# Refining a minibinder against a 5'-nucleotidase C-terminal domain-containing protein

The target is a 5'-nucleotidase C-terminal domain-containing protein from Flavobacteriaceae.

Target sequence: MKTQWFKIIILLCFAVLMSCQNQPELVKIKGQQIAIDSNLTQDKSLEEYIEPYRNAIQEEMNRPLSYTKKAMFKSDNPLNSAIGNMMADAVYDMANPIFYTRHKDSIDGVLLNYGGIRSGINQGVITTKTAYNIMPFENMVAVAELDAQSIKAMINYLGKNQVAHPISNMQLRIKNNSEILDFKINGKPINDDKTYFIATSDYLLQGGDNMIFFKNAKQVYKLDYKLRNLFIDYFKKQDTISSSADQRFVKIQ

Starting binder: MEESILKLIKEVLEALKNSPEKQAMFRFELAMDYEWLKEKEKNGEFEPGDEKALEAIKKFLLELKNS

Co-folded model of the target and the binder:
Amino acid sequence: MKTQWFKIIILLCFAVLMSCQNQPELVKIKGQQIAIDSNLTQDKSLEEYIEPYRNAIQEEMNRPLSYTKKAMFKSDNPLNSAIGNMMADAVYDMANPIFYTRHKDSIDGVLLNYGGIRSGINQGVITTKTAYNIMPFENMVAVAELDAQSIKAMINYLGKNQVAHPISNMQLRIKNNSEILDFKINGKPINDDKTYFIATSDYLLQGGDNMIFFKNAKQVYKLDYKLRNLFIDYFKKQDTISSSADQRFVKIQ
Amino acid sequence: MEESILKLIKEVLEALKNSPEKQAMFRFELAMDYEWLKEKEKNGEFEPGDEKALEAIKKFLLELKNS
């Protein structure tokens, strides 16, 4: 069986490039027209390819995974929400065993971004489609090893930004003026001599949402685990979602 | 300007090169993504990145069909 699609595509692209170099003027005009016609032909051809699988796709999308008694939306609370807390806790629960098995270390905390919560969860049955609506399909789980100085930069970012970025296994109390009143990770203050393993998305690791402290990671561990699939797996594990807003990230006057 | 979603798809398939079953599951997942994104397009519910994702998936699935 051919298992190396990108190697085949690379070879085909190389051959196409060599062919295009022979007729620059004609290829330009032909290329524009072909692209328009190709998109219409590609859509029909792709619909014919998908059609035999469409019933199985719809059955999987509508598969009941879990249940929630309450609707949950990211804007329900100013700095932490039931859905944000659920998502960060899910990353901790599902990624930590994988990280431990591969690297013999434990995840110390989770940080996700508010903008990554693309939809809320309605009261009732949670399906596979619910997970598709919550999370962009391309985001992957990764773990950053951060020194204490980078953790302090993360805390200062959260205090200044004052957005309900989902966190897990961390507690942060701030003032309106961004002053950090208290922070704990693993239930303890920062130890200046320690590094910390923070699970997050590949989007944030690359500087998404200006979380530049992730660029100072001593090491990055890719888990090859799509966030959306992680949430599907979490929902399958939980008969009922009972997450709530709590006191993990709060602003005190 | 992030890198191509098509590049990520190809990297995942390379990582799965020794498991035909996992490759088949991943292709089914891409077909699910296609249907979900087509539904969003039909309903006018595209969000930033969805159009680029749909185009990458279309290109890859057509390359798969044509090989």

Every structure and change in binding described here is a prediction, not a measurement.

## 1. D33Y and E63Y

Binder D33 forms a salt bridge with target R228 and rests against target F137, while binder E63 has no lasting contact. With tyrosine at both positions, predicted binding is essentially unchanged. The binder shifts, Y33 meets target Y132, and binder W36 reaches target P136, so new packing may offset the lost salt bridge. Neither substitution is kept.

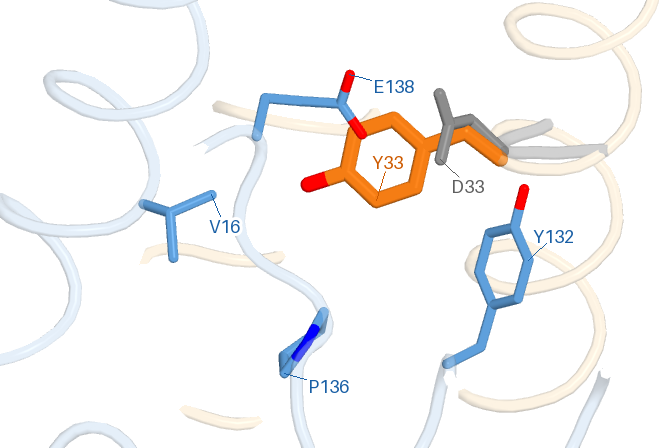
D33Y near target Y132, P136 and E138, with the old binder overlaid on the new pose (old side chain gray, new orange, target blue). Only one of the repeated predictions is pictured each time, with dashes for its possible hydrogen bonds; the description keeps to bonds found in a majority of the models.

## 2. R27M and F28Y

Binder R27 makes no consistent contact, whereas F28 lies against target A56 and I57. Computed binding goes down sharply, and the mutant cannot be placed reliably. A tyrosine hydroxyl may suit that nonpolar patch poorly, but either substitution could be responsible. The starting design stays.

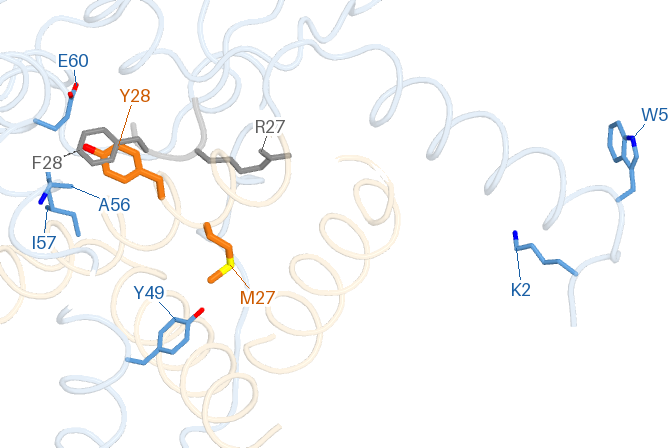
F28Y and R27M, shown with target Y49, A56, I57 and E60.

## 3. M32Q

Binder M32, in the second helix, nestles among target I57, E60, M61 and Y132. Glutamine here is predicted to be strongly deleterious and is discarded. No dependable bound structure emerges. The two side chains are similar in length, so the likely problem is burying a polar amide in largely hydrophobic surroundings.

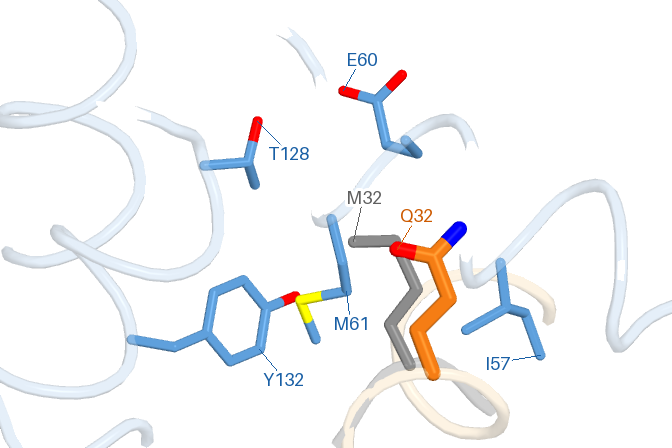
M32Q overlaid on the earlier pose, among target I57, E60, M61 and Y132.

## 4. K10D and D33Y

Binder K10, in the first helix, has no regular target partner, while D33 touches target F137 and R228. Predicted binding is greatly reduced, with no trustworthy pose, and the mutant is dropped. Since mutant 1 tolerates D33Y, suspicion falls on K10D or the combination. The charge reversal might unsettle the binder's own fold.

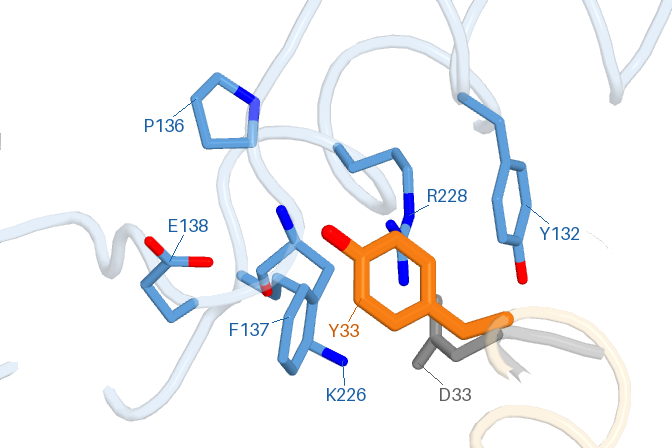
D33Y overlaid on the earlier pose, near target Y132, F137 and R228.

## 5. A31F

Binder A31, in the second helix, only grazes target I50 and I57. With phenylalanine, computed binding goes up. The pose adjusts, and the ring packs against target Y49, I50, Y53 and I57, probably filling a hydrophobic space that a methyl group leaves empty. This mutant becomes the best design so far.

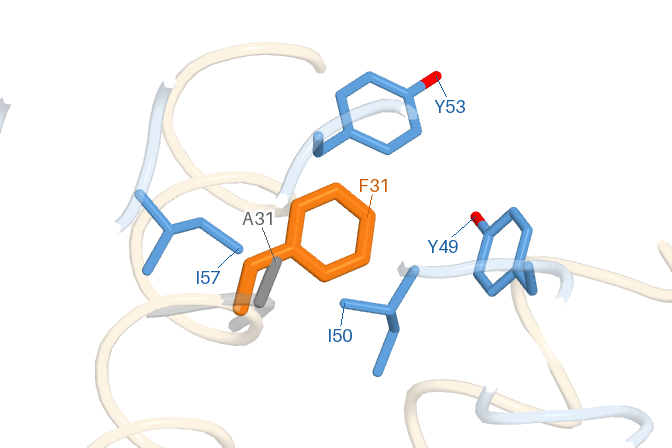
A31F beside target Y49, I50, Y53 and I57, with the old binder overlaid on the new pose.

## 6. W36Y and E47F

Binder W36 touches target M61, Y132 and P136 and hydrogen-bonds to N133. E47, in a binder loop, forms a salt bridge with target R118. Together, the substitutions are predicted to be beneficial, and both are carried forward.

In a shifted pose, Y36 keeps the tryptophan's partners, reaches target F137 and adds a hydrogen bond to the backbone of target Y132. Binder F47 lies against target R118, and binder L37 meets target F137. Tyrosine may fit this partly polar site better, but its contribution cannot be separated from that of F47.

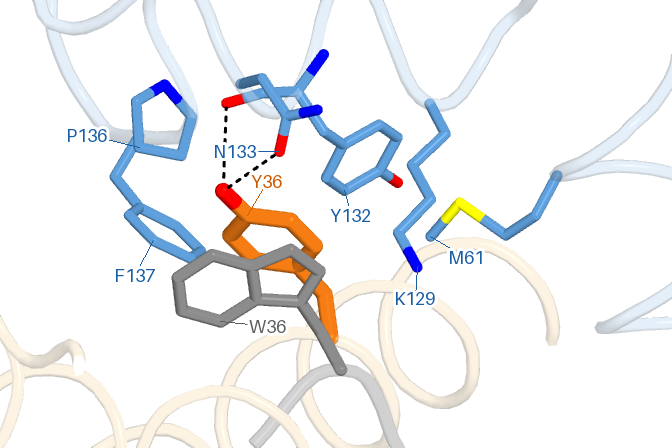
W36Y among target M61, Y132, N133, P136 and F137.

## 7. F28V and L62T

Binder F28 now covers target A56, I57 and E60, and L62, in the binder's third helix, touches target Q42 and L46. Computed binding falls steeply, so the mutant is set aside. V28 retains only target E60, T62 just brushes target L46, and the displaced binder loses the contacts of its M32 with target I57 and Y132. Shrinking two hydrophobic side chains probably removes too much packing, though their shares are unknown.

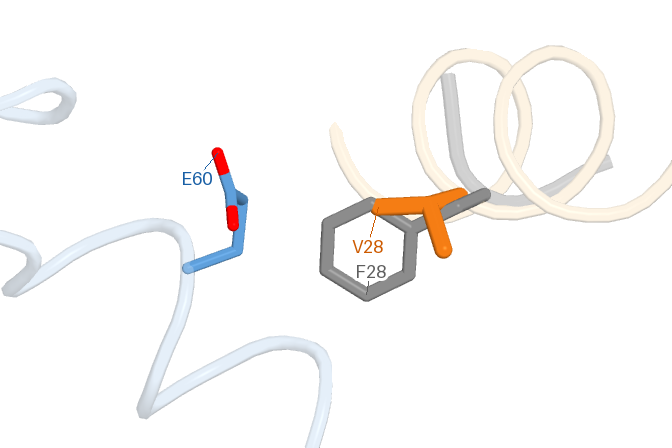
F28V beside target E60, with the old binder overlaid on the new pose.

## 8. D33Y

In the best design so far, binder D33 hydrogen-bonds to target Y132, touches F137 and pairs with R228. Tyrosine alone reduces predicted binding and is not kept. Y33 trades those partners for target E138, and as the pose moves, binder L37 and D50 lose target F137 and R118, respectively. The contrast with mutant 1 suggests that the cost depends on the rest of the binder.

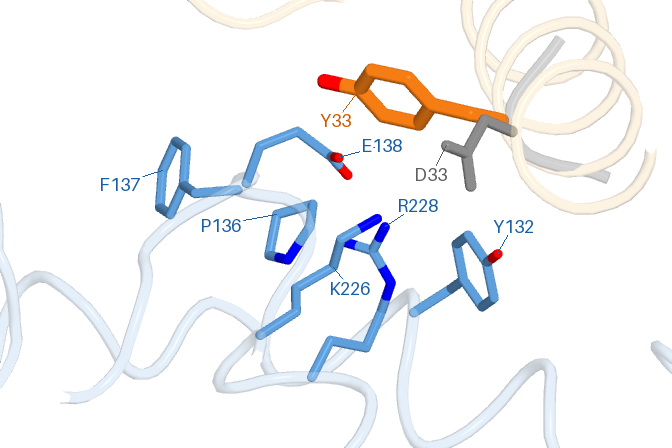
D33Y with target Y132, F137, E138 and R228.

## 9. D33H

The same binder aspartate, partner of target Y132, F137 and R228, becomes histidine. Computed binding goes down. H33 packs against and hydrogen-bonds to target E138, but the original contacts vanish, and binder F47 and D50 both release target R118. In this design, a small acidic residue seems to suit the site better than either ring, and D33 stays.

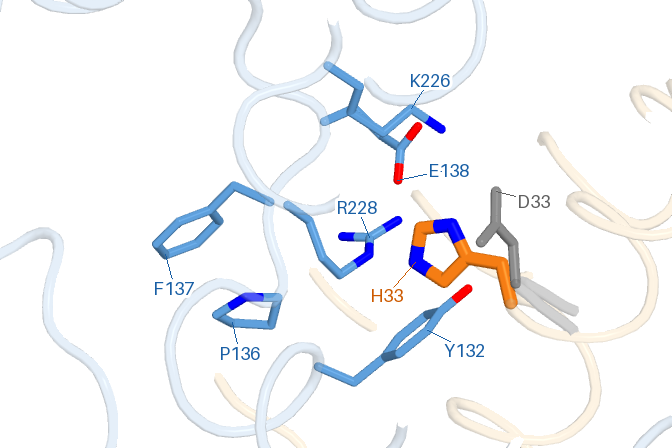
D33H with target Y132, F137, E138 and R228.

## 10. F60V

Binder F60, in the third helix, has no persistent contact with the target. Predicted binding is improved by valine, which joins the best design so far. V60 has no such contact either, although a salt bridge appears between binder K38 and target D43. The effect may be indirect, perhaps through helix packing, since contacts at this position do not explain it.

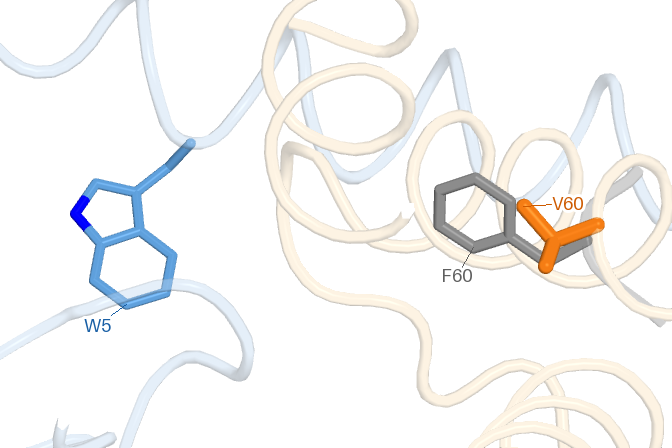
F60V, shown with target W5.

## 11. F31K

Binder F31 sits against target Y49, I50, Y53 and I57. Lysine is predicted to be deleterious, so F31 remains. K31 still reaches the first three but loses I57, and in the altered pose binder Y36 leaves target M61. A flexible, charged chain is probably a poor substitute for a ring on this hydrophobic surface.

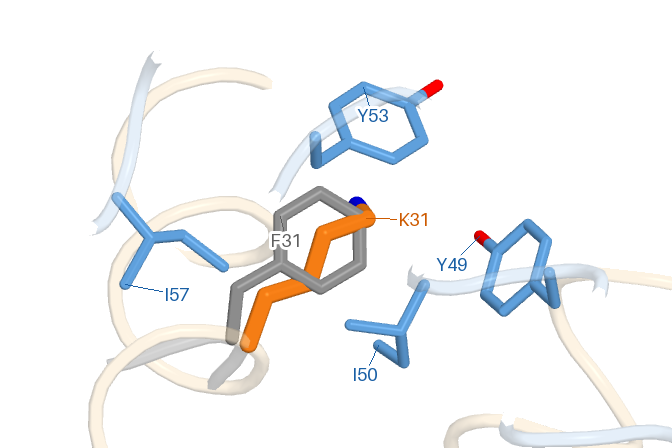
F31K beside target Y49, I50, Y53 and I57, with the old binder overlaid on the new pose.

## 12. E35N and K40D

Binder E35 forms a salt bridge with target R54 and touches I57, but lies near the like-charged target E47. Binder K40 skims target N133. Computed binding goes down, and both substitutions are dropped. The pose shifts, with N35 still touching I57 and hydrogen-bonding to R54, while D40 finds no stable partner. Losing the salt bridge may outweigh any relief from repulsion, though K40D could also contribute.

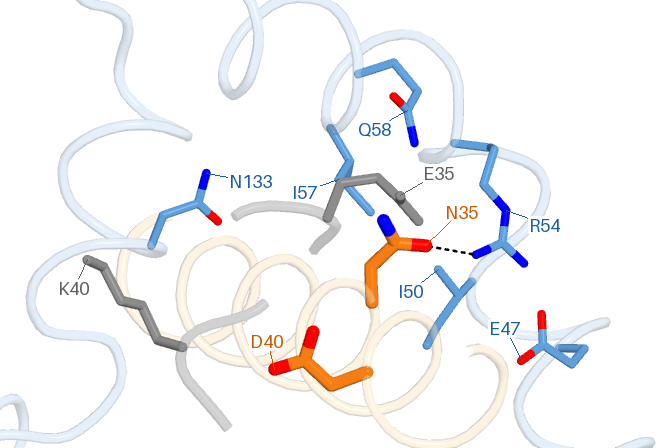
E35N and K40D with target E47, R54, I57 and N133.

## 13. R27L

Binder R27 now makes glancing contact with target Y49 and Y53. Predicted binding is reduced with leucine, so the arginine stays. The binder moves and L27 only brushes Y49, a contact change too small to explain the result.

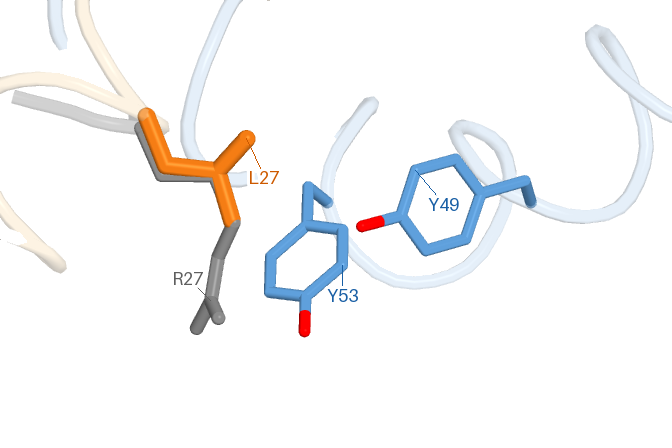
R27L beside target Y49 and Y53.

## 14. R27I and K40S

Both binder residues are peripheral, with R27 near target Y49 and Y53 and K40 near target N133. The pair is predicted to be roughly neutral and is not adopted. Neither new side chain holds a target contact. The bridge from binder K38 to target D43 also disappears, suggesting that it is dispensable.

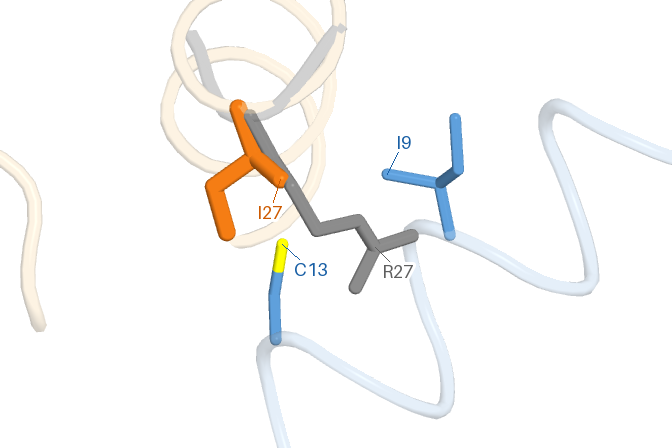
R27I with target I9 and C13, with the old binder overlaid on the new pose.

## 15. M32L

Binder M32 contacts target I57, E60, M61 and Y132. Leucine leaves predicted binding about the same, and methionine is retained. L32 keeps every partner except Y132. Compared with M32Q, this suggests that hydrophobic character matters more here than exact shape.

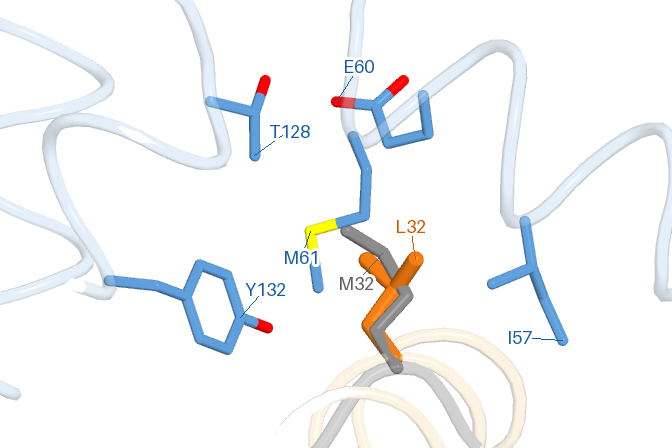
M32L among target I57, E60, M61 and Y132.

## What this target wants from a binder

The best design overall is mutant 10, carrying A31F, W36Y, E47F and F60V. Its predicted binding is greatly improved over the start, and its interface is modelled with confidence.

Final binder: MEESILKLIKEVLEALKNSPEKQAMFRFELFMDYEYLKEKEKNGEFFPGDEKALEAIKKVLLELKNS

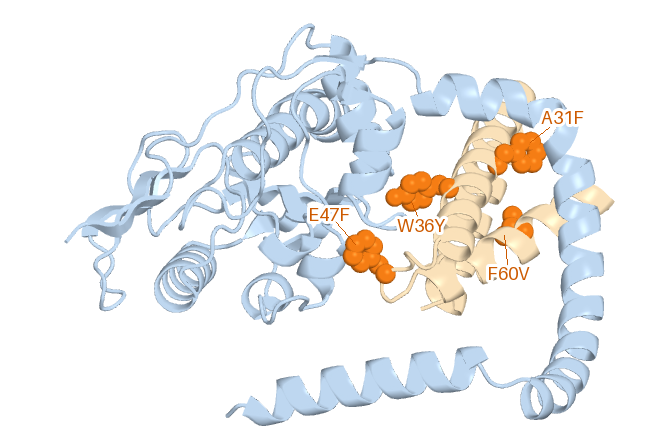
The final complex, with the target pale blue, the binder pale orange and the changed side chains as orange spheres.

The binder's second helix carries most of the interface. The predictions favor a large hydrophobic ring at binder position 31, facing target Y49, I50, Y53 and I57, and methionine or leucine at binder position 32. Binder F28 and L62 appear worth preserving, although both are changed only in double mutants.

Around that core, the predictions favor binder D33 opposite target R228, and probably binder E35 opposite target R54. Binder Y36 and F47 are favored as a pair, and V60 is favored without a direct contact. Binder E29, E39, D50 and K58 supply further modelled salt bridges whose importance is untested.

The predictions argue against lysine at binder position 31, glutamine at 32, leucine at 27, tyrosine or histidine at 33 in the refined interface, and shrinking 28 and 62 together. The pairs R27M with F28Y and K10D with D33Y are also strongly disfavored.